The target is a bacterial HigA family addiction module antidote protein.

Target sequence: MLPKHREPSHPGEILQDILEGAEITQQEAADRMGMPFQRVNSIVRRRRGVTADTALLLSALTKTTPEFWLNVQSTWDLWHALRARGGKVPRIRAIA

Starting antibody Fv, with each chain numbered sequentially: VH: EVQLVESGGGLVKPGGSLKLSCAASGFTLSSYWNSWVRQSPEKRLEWVAEVNEDGSETYYPDTLTGRFTISRDNAKNTLYLEMTSLRSEDTAMYYCASHKGRRNYWGQGTLVTVSA VL: DIVMTQSPSSLAVSVGEKVTMSCRSSQSSYLGVPVITELAWFQQKPGQSPKMLIYWIYFRASGVPDRFTGSGSGTDFTLTISSVQAEDLAVYYCKQFNDLHTFGGGTKLEIK

In silico complex, binder last:
Amino acid sequence: MLPKHREPSHPGEILQDILEGAEITQQEAADRMGMPFQRVNSIVRRRRGVTADTALLLSALTKTTPEFWLNVQSTWDLWHALRARGGKVPRIRAIA
Amino acid sequence: EVQLVESGGGLVKPGGSLKLSCAASGFTLSSYWNSWVRQSPEKRLEWVAEVNEDGSETYYPDTLTGRFTISRDNAKNTLYLEMTSLRSEDTAMYYCASHKGRRNYWGQGTLVTVSA
Amino acid sequence: DIVMTQSPSSLAVSVGEKVTMSCRSSQSSYLGVPVITELAWFQQKPGQSPKMLIYWIYFRASGVPDRFTGSGSGTDFTLTISSVQAEDLAVYYCKQFNDLHTFGGGTKLEIK
């Protein structure tokens, strides 16, 4: 689903909030997930998105589903792609 | 410590205007998304306006058709809702709210009554 | 527009019982039925303003007891209270904010 008005939450915003609420550092989260600190930090700072492998790790860490993290990422990506096109979908002759 | 206090509600005739205020203390409004939500006499909740953290974007439901304007004064740490062309269906308790992740603050509300 | 439908509209339970209530989204969209990720649950006790219990489907807001859990995905979501307490008497609302903001109609929880 494309949000039409509001910029959606980046997975990094969600991860940052969860870690702060649980009082877990990014280093500890990285250690638990077997992931470099720099990767966790890049996600939190919204410089890196969530891939399927990362979604599996985040879902295990946070007791959520991988689909949740992938849906958050997809919603972010589609919103920005649509915004870059001025809110207009591409005009292409569809296959019948 | 954290508090949102709405004011400016009251009785107004149809077609009238009213400006609500929401004073925040214990936190900075511009670090949060700020919104107004109203609750009808039938207890239905309806979002009516929001502004993002840096104030660059505001959003409204289509049903309000430009009658409501949200604004924020960062120096006074105060959120506003300007309402025009008021109708009886705008009668409600108006709450301000602030939201960022796990944190969500609500005021106690200010009552707006639109009646002839 | 995304419509949020809650069920049941009301229920009554005894202290200590488990309660579940549901919230479902519906709309037609360019890409099909909407997938909701920005979903919150609110509690409103008599005479009080709403209070957020759950945000992003799963996560308890600050200070919310662990007897409250959120679950679901896609378009179908559940709030569960594992062992109801007398102070849980309230109306419970879900809200989506993936596209504008839309509240459900509420579920009134009564204590027998």
């Amino acid at each position: 689903m494309l949000p039409k008005h509001r910029e959606p939450s980046h997975p990094g915003e969600i991860l940052q909030d969860i870690l702060e609420g649980a009082e877990i550092t990014q280093q500890e989260a990285a250690d638990r997930m077997g992931m470099p600190f720099q990767r966790v930090n890049s996600i939190v700072r919204r410089r890196r998105g969530v891939t399927a492998d990362t979604a599996l790790l985040l879902s295990a860490l946070t007791k959520t589903t991988p689909e949740f993290w992938l849906n958050v990422q997809s919603t972010w990506d589609l919103w920005h792609a649509l915004r870059a096109r001025g809110g207009k979908v591409p005009r292409i002759r569809a296959i019948a | 410590e954290v508090q949102l206090v709405e004011s400016g509600g009251g009785l107004v005739k149809p077609g009238g205007s009213l400006k609500l205020s929401c004073a925040a203390s214990g936190f900075t409004l511009s670090s949060y998304w700020n919104s107004w939500v109203r609750q009808s006499p039938e207890k239905r909740l309806e979002w009516v306006a929001e502004v993002n953290e840096d104030g660059s974007e505001t959003y409204y439901p289509d049903t309000l058709t430009g009658r409501f304007t949200i604004s924020r004064d960062n120096a006074k740490n105060t959120l506003y809702l300007e309402m025009t062309s008021l109708r009886s269906e705008d009668t409600a308790m108006y709450y301000c709210a602030s939201h960022k992740g796990r944190r969500n603050y609500w005021g106690q509300g200010t009552l707006v009554t639109v009646s002839a | 527009d995304i419509v949020m439908t809650q069920s049941p509209s009301s229920l009554a339970v005894s202290v200590g019982e488990k309660v579940t209530m549901s919230c479902r989204s519906s709309q037609s969209s360019y890409l099909g039925v909407p997938v909701i990720t920005e979903l919150a649950w609110f509690q409103q006790k008599p005479g009080q303003s709403p209070k957020m219990l759950i945000y992003w489907i799963y996560f308890r807001a600050s200070g919310v007891p662990d007897r409250f859990t959120g679950s679901g995905s896609g378009t179908d979501f559940t709030l569960t209270i594992s062992s109801v307490q007398a102070e849980d008497l309230a109306v419970y609302y879900c809200k989506q904010f993936n596209d504008l903001h839309t509240f459900g109609g509420g579920t009134k929880l009564e204590i027998k």

The structures and changes in binding described here all come from computer prediction, not from experiments at the bench.

The first step is heavy E57K, in CDR-H2. Put simply, the change is predicted to leave the binder holding the target about as tightly as before. Heavy Glu57 only grazes target Arg83, and the lysine finds no lasting partner. Reversing the charge probably matters little because so little contact is at stake. The starting design remains the incumbent.

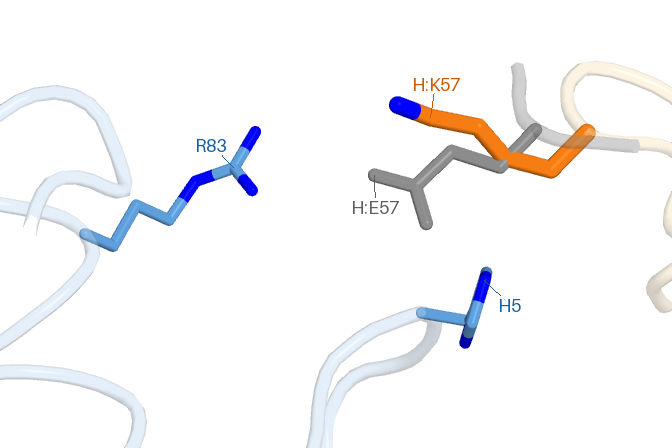
Heavy E57K beside target His5 and Arg83, with the old side chain in gray, the new one in orange and target residues in blue. Only one of the repeated predictions is pictured each time, with dashes for its possible hydrogen bonds; only those that persist from model to model count as bonds in the text.

Next is light I36W, in CDR-L1. This variant's affinity is estimated to be close to the incumbent's. The isoleucine just brushes target Met1, and the tryptophan, for all its surface, settles against nothing on the target. Neighboring light Val35 loses its contact with target Asn71, at no evident cost. The change is not kept.

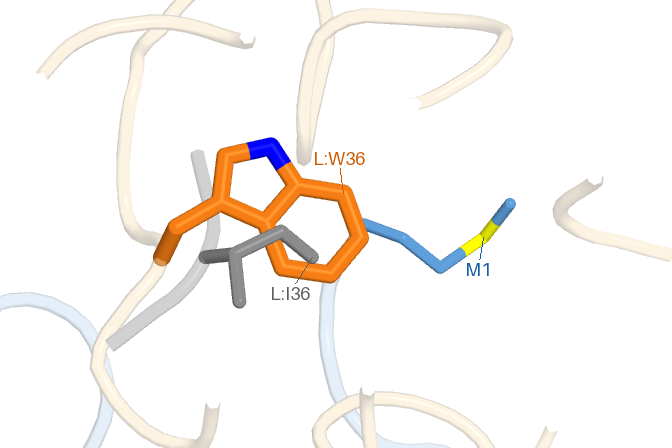
Light I36W, shown with target Met1.

Light Q27F and light L100N come together. In terms of binding, the pair presumably makes the design inferior to the incumbent. Light position 27 stays clear of the target with either side chain, while at light 100, in CDR-L3, asparagine rests against target His5 as leucine does. Farther off, heavy Arg102 loses its packing against target Asp17. These small shifts do not show which change is responsible, and both are dropped.

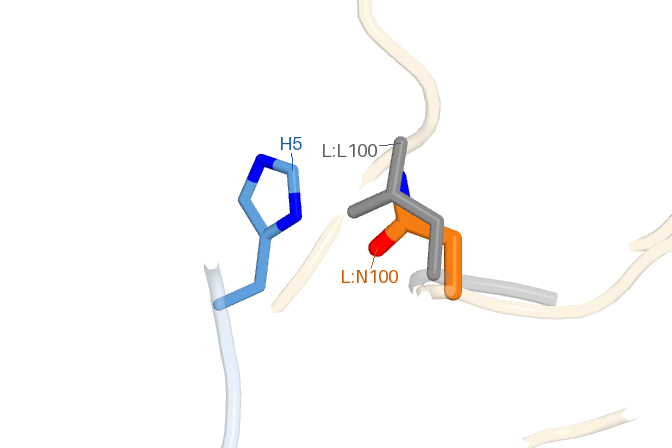
Light L100N, shown with target His5.

The following step combines heavy Y59K with heavy R102Q. The bottom line is poorer predicted binding. Heavy Arg102, in CDR-H3, lies along target Asp17, Glu20 and Gly21, hydrogen bonding to Asp17 and forming salt bridges with both acids. The shorter, neutral glutamine keeps only a glancing touch on Gly21. In CDR-H2, heavy Lys59 gains a hydrogen bond to the backbone of target His5 but gives up the tyrosine's contact with target Arg6, which heavy Trp33 also loses. Either retreat could account for the result, and the incumbent stands.

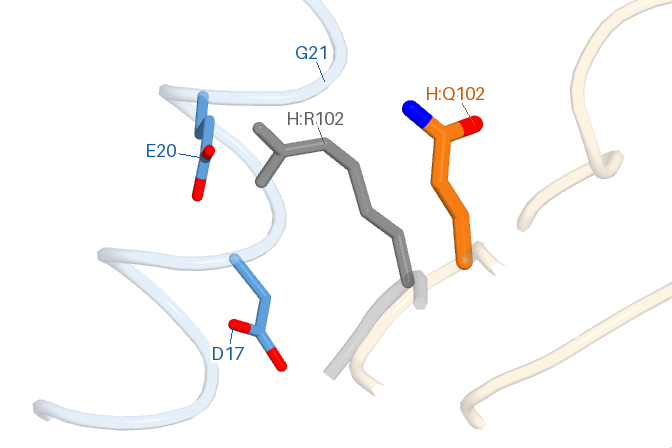
Heavy R102Q, shown with target Asp17, Glu20 and Gly21.

Light F59Y adds a single hydroxyl in CDR-L2. Put simply, the binder is expected to stick less tightly. The phenylalanine sits among target Ile18, Thr62, Thr64 and Phe68. Tyrosine hydrogen bonds to both the side chain and backbone of Thr62, but loses Phe68. The bond from light Tyr55 to target Asp17 and the salt bridge from heavy Arg102 to target Glu20 go too. My reading is that accommodating a polar group in this rather greasy patch costs more than the new bonds repay. Phenylalanine stays.

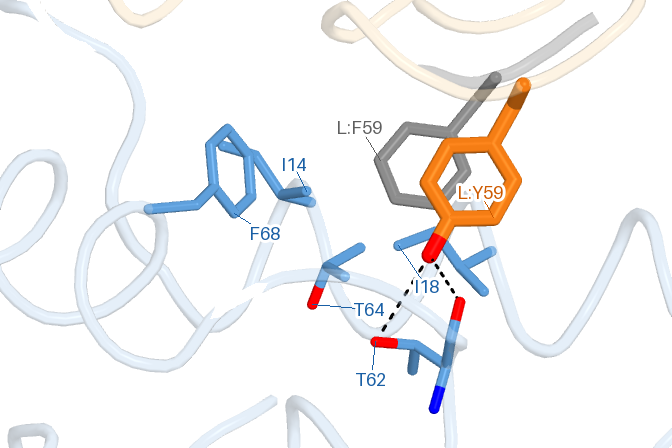
Light F59Y, shown with target Ile14, Ile18, Thr62, Thr64 and Phe68.

Heavy Y59L is then paired with light W56K. The variant's estimated affinity is about level with the incumbent's. Heavy Leu59 keeps target His5 and lets go of Arg6. In CDR-L2, light Trp56 covers target Glu13, Ile14, Asp17 and Phe68; lysine retains Ile14 and Phe68, plausibly through its aliphatic stem, and adds a hydrogen bond to target Ser9. Light Asp99 also picks up target Pro3 and the His5 backbone. Gains and losses may simply cancel, and neither change is adopted.

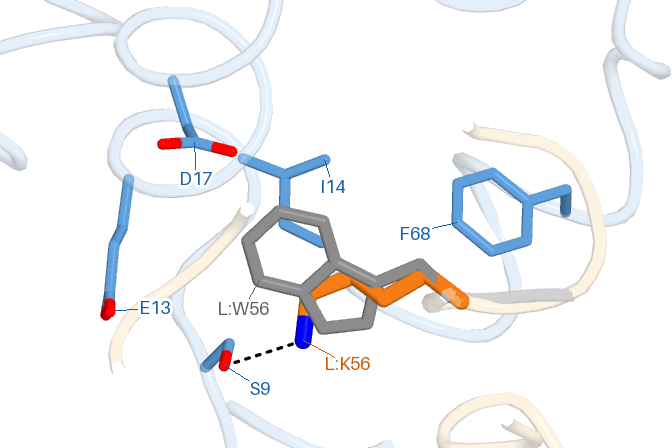
Light W56K, shown with target Ser9, Glu13, Ile14, Asp17 and Phe68.

Next come heavy Y59R and light Y55W. As a binder, this design is predicted to be inferior to the incumbent. Heavy Arg59 reaches the backbone of target His5, but brings its positive charge close to target Arg6. At light 55, a framework position, tryptophan still touches target Asp17 but lacks the tyrosine's hydrogen bond to it, and heavy Arg102 loosens its hold on the same aspartate. Charge repulsion and a less well satisfied Asp17 are both reasonable suspects. Both changes are discarded.

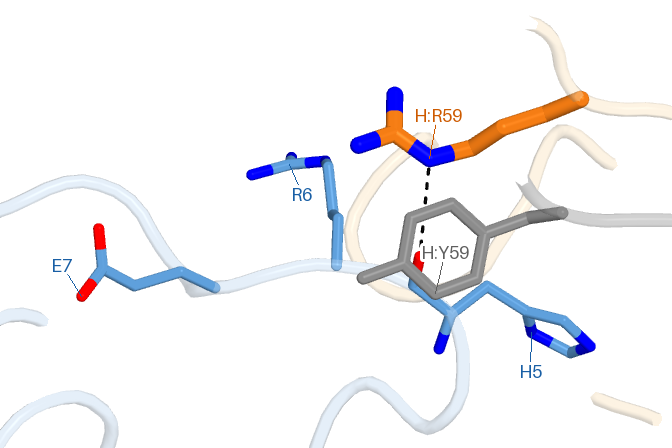
Heavy Y59R, shown with target His5, Arg6 and Glu7.

Heavy R102Q returns, now with light L100R. The net result is weaker computed binding. Light Arg100 keeps its contact with target His5 and adds a hydrogen bond, while heavy Gln102 merely skims target Asp17, Glu20 and Gly21. Both designs carrying this glutamine fall behind, which suggests that losing close contact with that helix is costly, although the change is never tested alone. The starting design is still the incumbent.

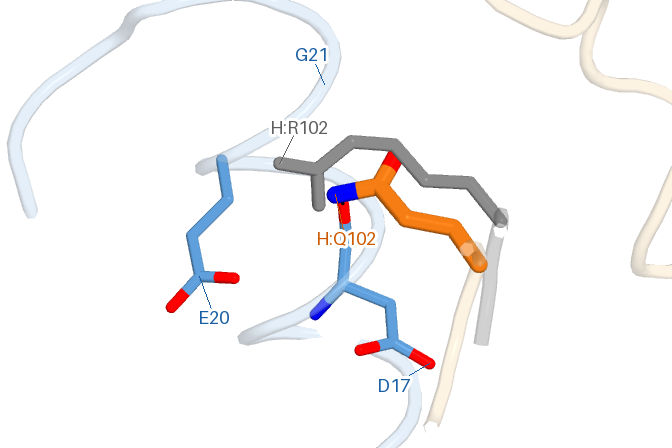
Heavy R102Q, shown with target Asp17, Glu20 and Gly21.

Light T37V replaces a hydroxyl with a methyl in CDR-L1. Put simply, it is predicted to make the binder stick more tightly. Valine has nearly the shape of threonine and meets the same target residues, Asn71 and Val72. The threonine makes no hydrogen bond to the target, so a nonpolar group of the same size is probably easier to bury here. A salt bridge also appears between heavy Glu57 and target Arg83, though the contacts offer no direct link to the change. This design becomes the incumbent.

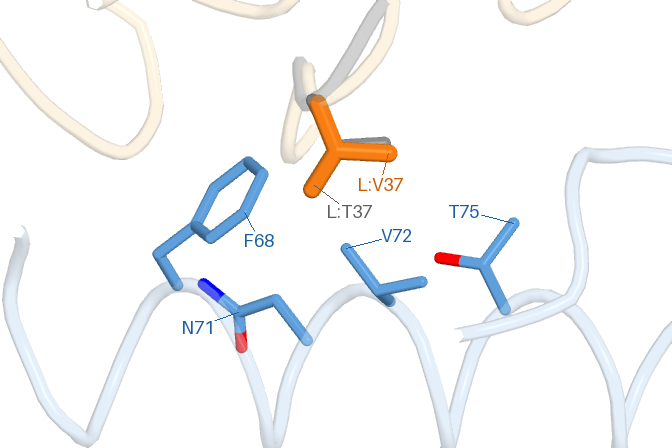
Light T37V, shown with target Phe68, Asn71, Val72 and Thr75.

At the same position comes light V37Y. Its affinity is estimated to be lower than the incumbent's. The ring reaches more of the target, touching Ile14, Phe68, Val72 and Thr75, but the interface rearranges around it. Light Glu38 replaces heavy Glu50 as the salt bridge partner of target Arg6, heavy Glu57 releases target Arg83, and heavy Arg102 loses a hydrogen bond to the target Asp17 backbone. The tyrosine seems too bulky to fit without disturbing contacts elsewhere, and valine is retained.

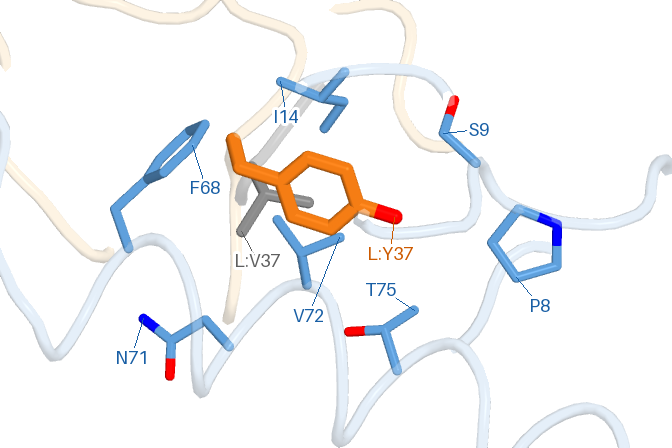
Light V37Y, shown with target Pro8, Ser9, Ile14, Phe68, Asn71, Val72 and Thr75.

Light F97W and light N98F alter adjacent residues of CDR-L3. For binding, the pair presumably makes the design superior to the incumbent. Either ring at light 97 only grazes target Arg6. Light 98 trades a backbone hydrogen bond with target His5 for a phenyl ring against target Leu2, Pro3 and Thr75, bridging the N-terminal segment and a helix. That looks the likelier source of the gain, though this step cannot separate the two. Meanwhile heavy Arg103 forms a salt bridge with target Glu20, and heavy Arg102 loses its own with Asp17. Both changes enter the incumbent.

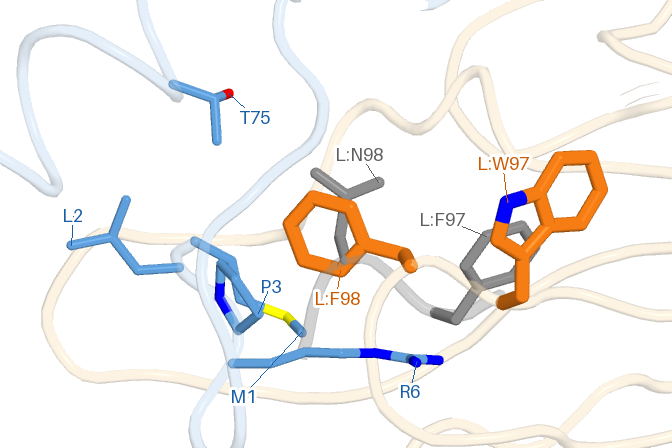
Light N98F and F97W, shown with target Met1, Leu2, Pro3, Arg6 and Thr75.

Light P34L and light L100D follow. The upshot is essentially unchanged predicted binding. In CDR-L1, light Leu34 meets target Met1 just as the proline does. Light Asp100 stays against target His5, hydrogen bonds to it and forms a salt bridge with target Arg6, a natural match for this basic stretch. But heavy Arg102 slips from target Asp17, perhaps offsetting those additions. The incumbent is unchanged.

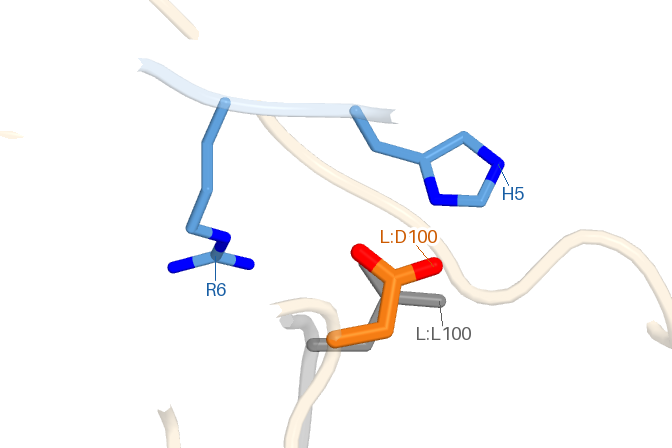
Light L100D, shown with target His5 and Arg6.

Light Y30F is combined with light V37Y. Put simply, this binder is expected to hold the target far less tightly. Light 30, in CDR-L1, has no persistent target contact with either ring. Light Tyr37 again spreads over target Ile14, Phe68, Val72 and Thr75, where valine now touches just Phe68 and Val72, and the salt bridge from heavy Arg103 to target Glu20 disappears. Crowding would fit the earlier result with tyrosine alone, but the contacts do not explain so large a drop. Neither change is kept.

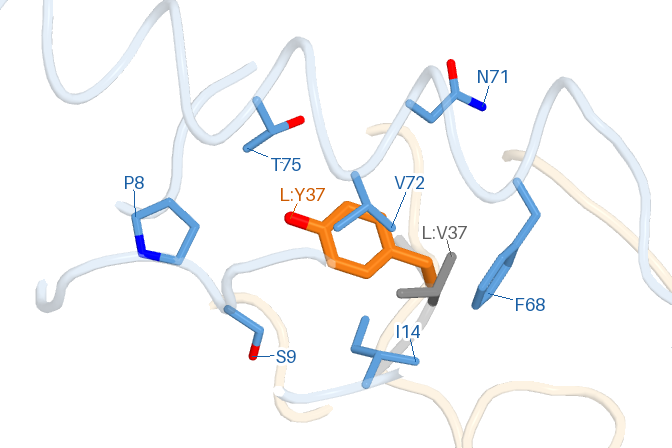
Light V37Y, shown with target Pro8, Ser9, Ile14, Phe68, Asn71, Val72 and Thr75.

Light Y30F is also tried with the reversion light F98N. The variant's affinity is estimated to fall below the incumbent's. Light Phe30 only brushes target Val89. Light Asn98 gives up target Leu2, Pro3 and Thr75 with nothing in return, and heavy Arg103 again loses target Glu20. Since light Trp97 is still present, this supports a role for the ring at light 98, although light Y30F may share the blame. The incumbent holds.

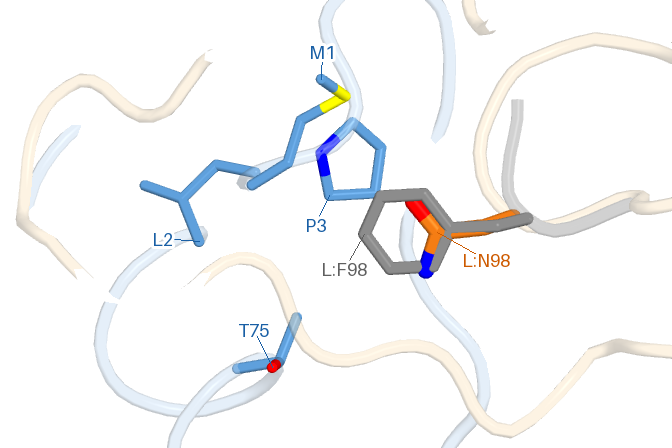
Light F98N, shown with target Met1, Leu2, Pro3 and Thr75.

Heavy R102P arrives with light W56Y. In terms of binding, the pair is predicted to surpass the incumbent. Heavy Arg102 has by now lost its salt bridges, and proline preserves its packing against target Asp17, Glu20 and Gly21, giving up only a backbone hydrogen bond to Asp17. Unlike glutamine, proline stays close to the helix, and it may stiffen the loop. Light Tyr56 matches the tryptophan, touching target Ile14 and Asp17 and hydrogen bonding to the latter. The contacts reveal no clear source for the gain, so neither change can claim it alone. Both are kept.

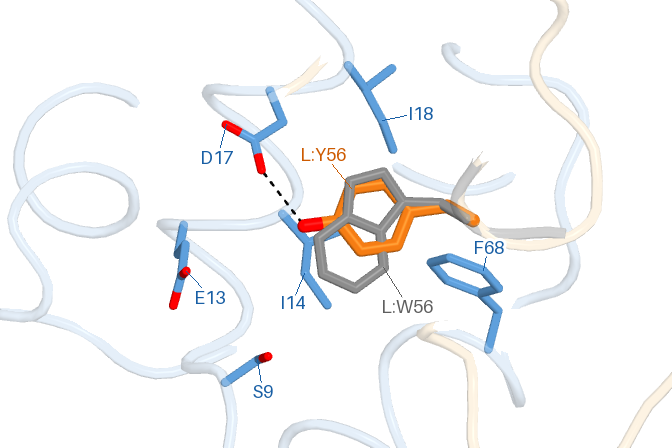
Light W56Y, shown with target Ser9, Glu13, Ile14, Asp17, Ile18 and Phe68.

That design is the best of the run, carrying heavy R102P and light T37V, W56Y, F97W and N98F. Its modelled interface is confident, and it is predicted to bind far better than the start.

Final design: VH: EVQLVESGGGLVKPGGSLKLSCAASGFTLSSYWNSWVRQSPEKRLEWVAEVNEDGSETYYPDTLTGRFTISRDNAKNTLYLEMTSLRSEDTAMYYCASHKGPRNYWGQGTLVTVSA VL: DIVMTQSPSSLAVSVGEKVTMSCRSSQSSYLGVPVIVELAWFQQKPGQSPKMLIYYIYFRASGVPDRFTGSGSGTDFTLTISSVQAEDLAVYYCKQWFDLHTFGGGTKLEIK

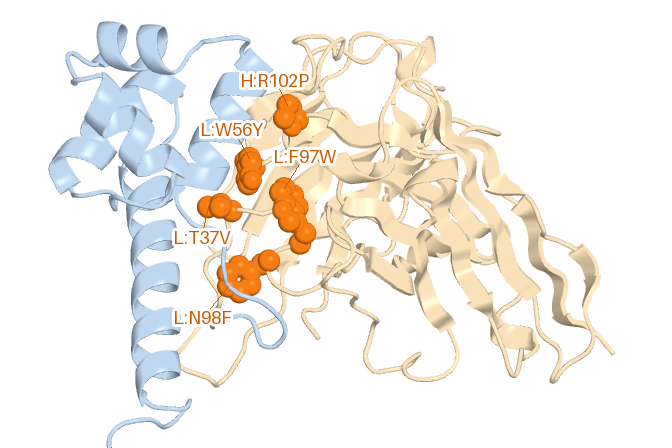
The final complex, with the target in pale blue, the binder in pale orange and side chains that differ from the start as orange spheres.

For this target, the predictions favor well-fitted nonpolar contacts, mostly from the light chain. They favor a small hydrophobic residue at light 37 against target Phe68 and Val72, and phenylalanine at light 59 against target Ile18, Thr62 and Thr64, with light Ile57 and Tyr58 covering Phe68. An aromatic ring at light 98 appears to suit target Met1, Leu2, Pro3 and Thr75. Along target Asp17 to Gly21, the best design offers close packing from heavy Pro102, a hydrogen bond from light Tyr56 to Asp17, and a positive charge from heavy Arg103 at Glu20. At the target's basic N-terminal stretch it places acids, with heavy Glu50 at Arg6 and heavy Asp62 and light Asp99 at His5.

The predictions argue against a bulky ring at light 37 and a hydroxyl at light 59, even though both add contacts. Less firmly, since these were tried only in pairs, they disfavor glutamine at heavy 102 and a positive charge at heavy 59, near target Arg6.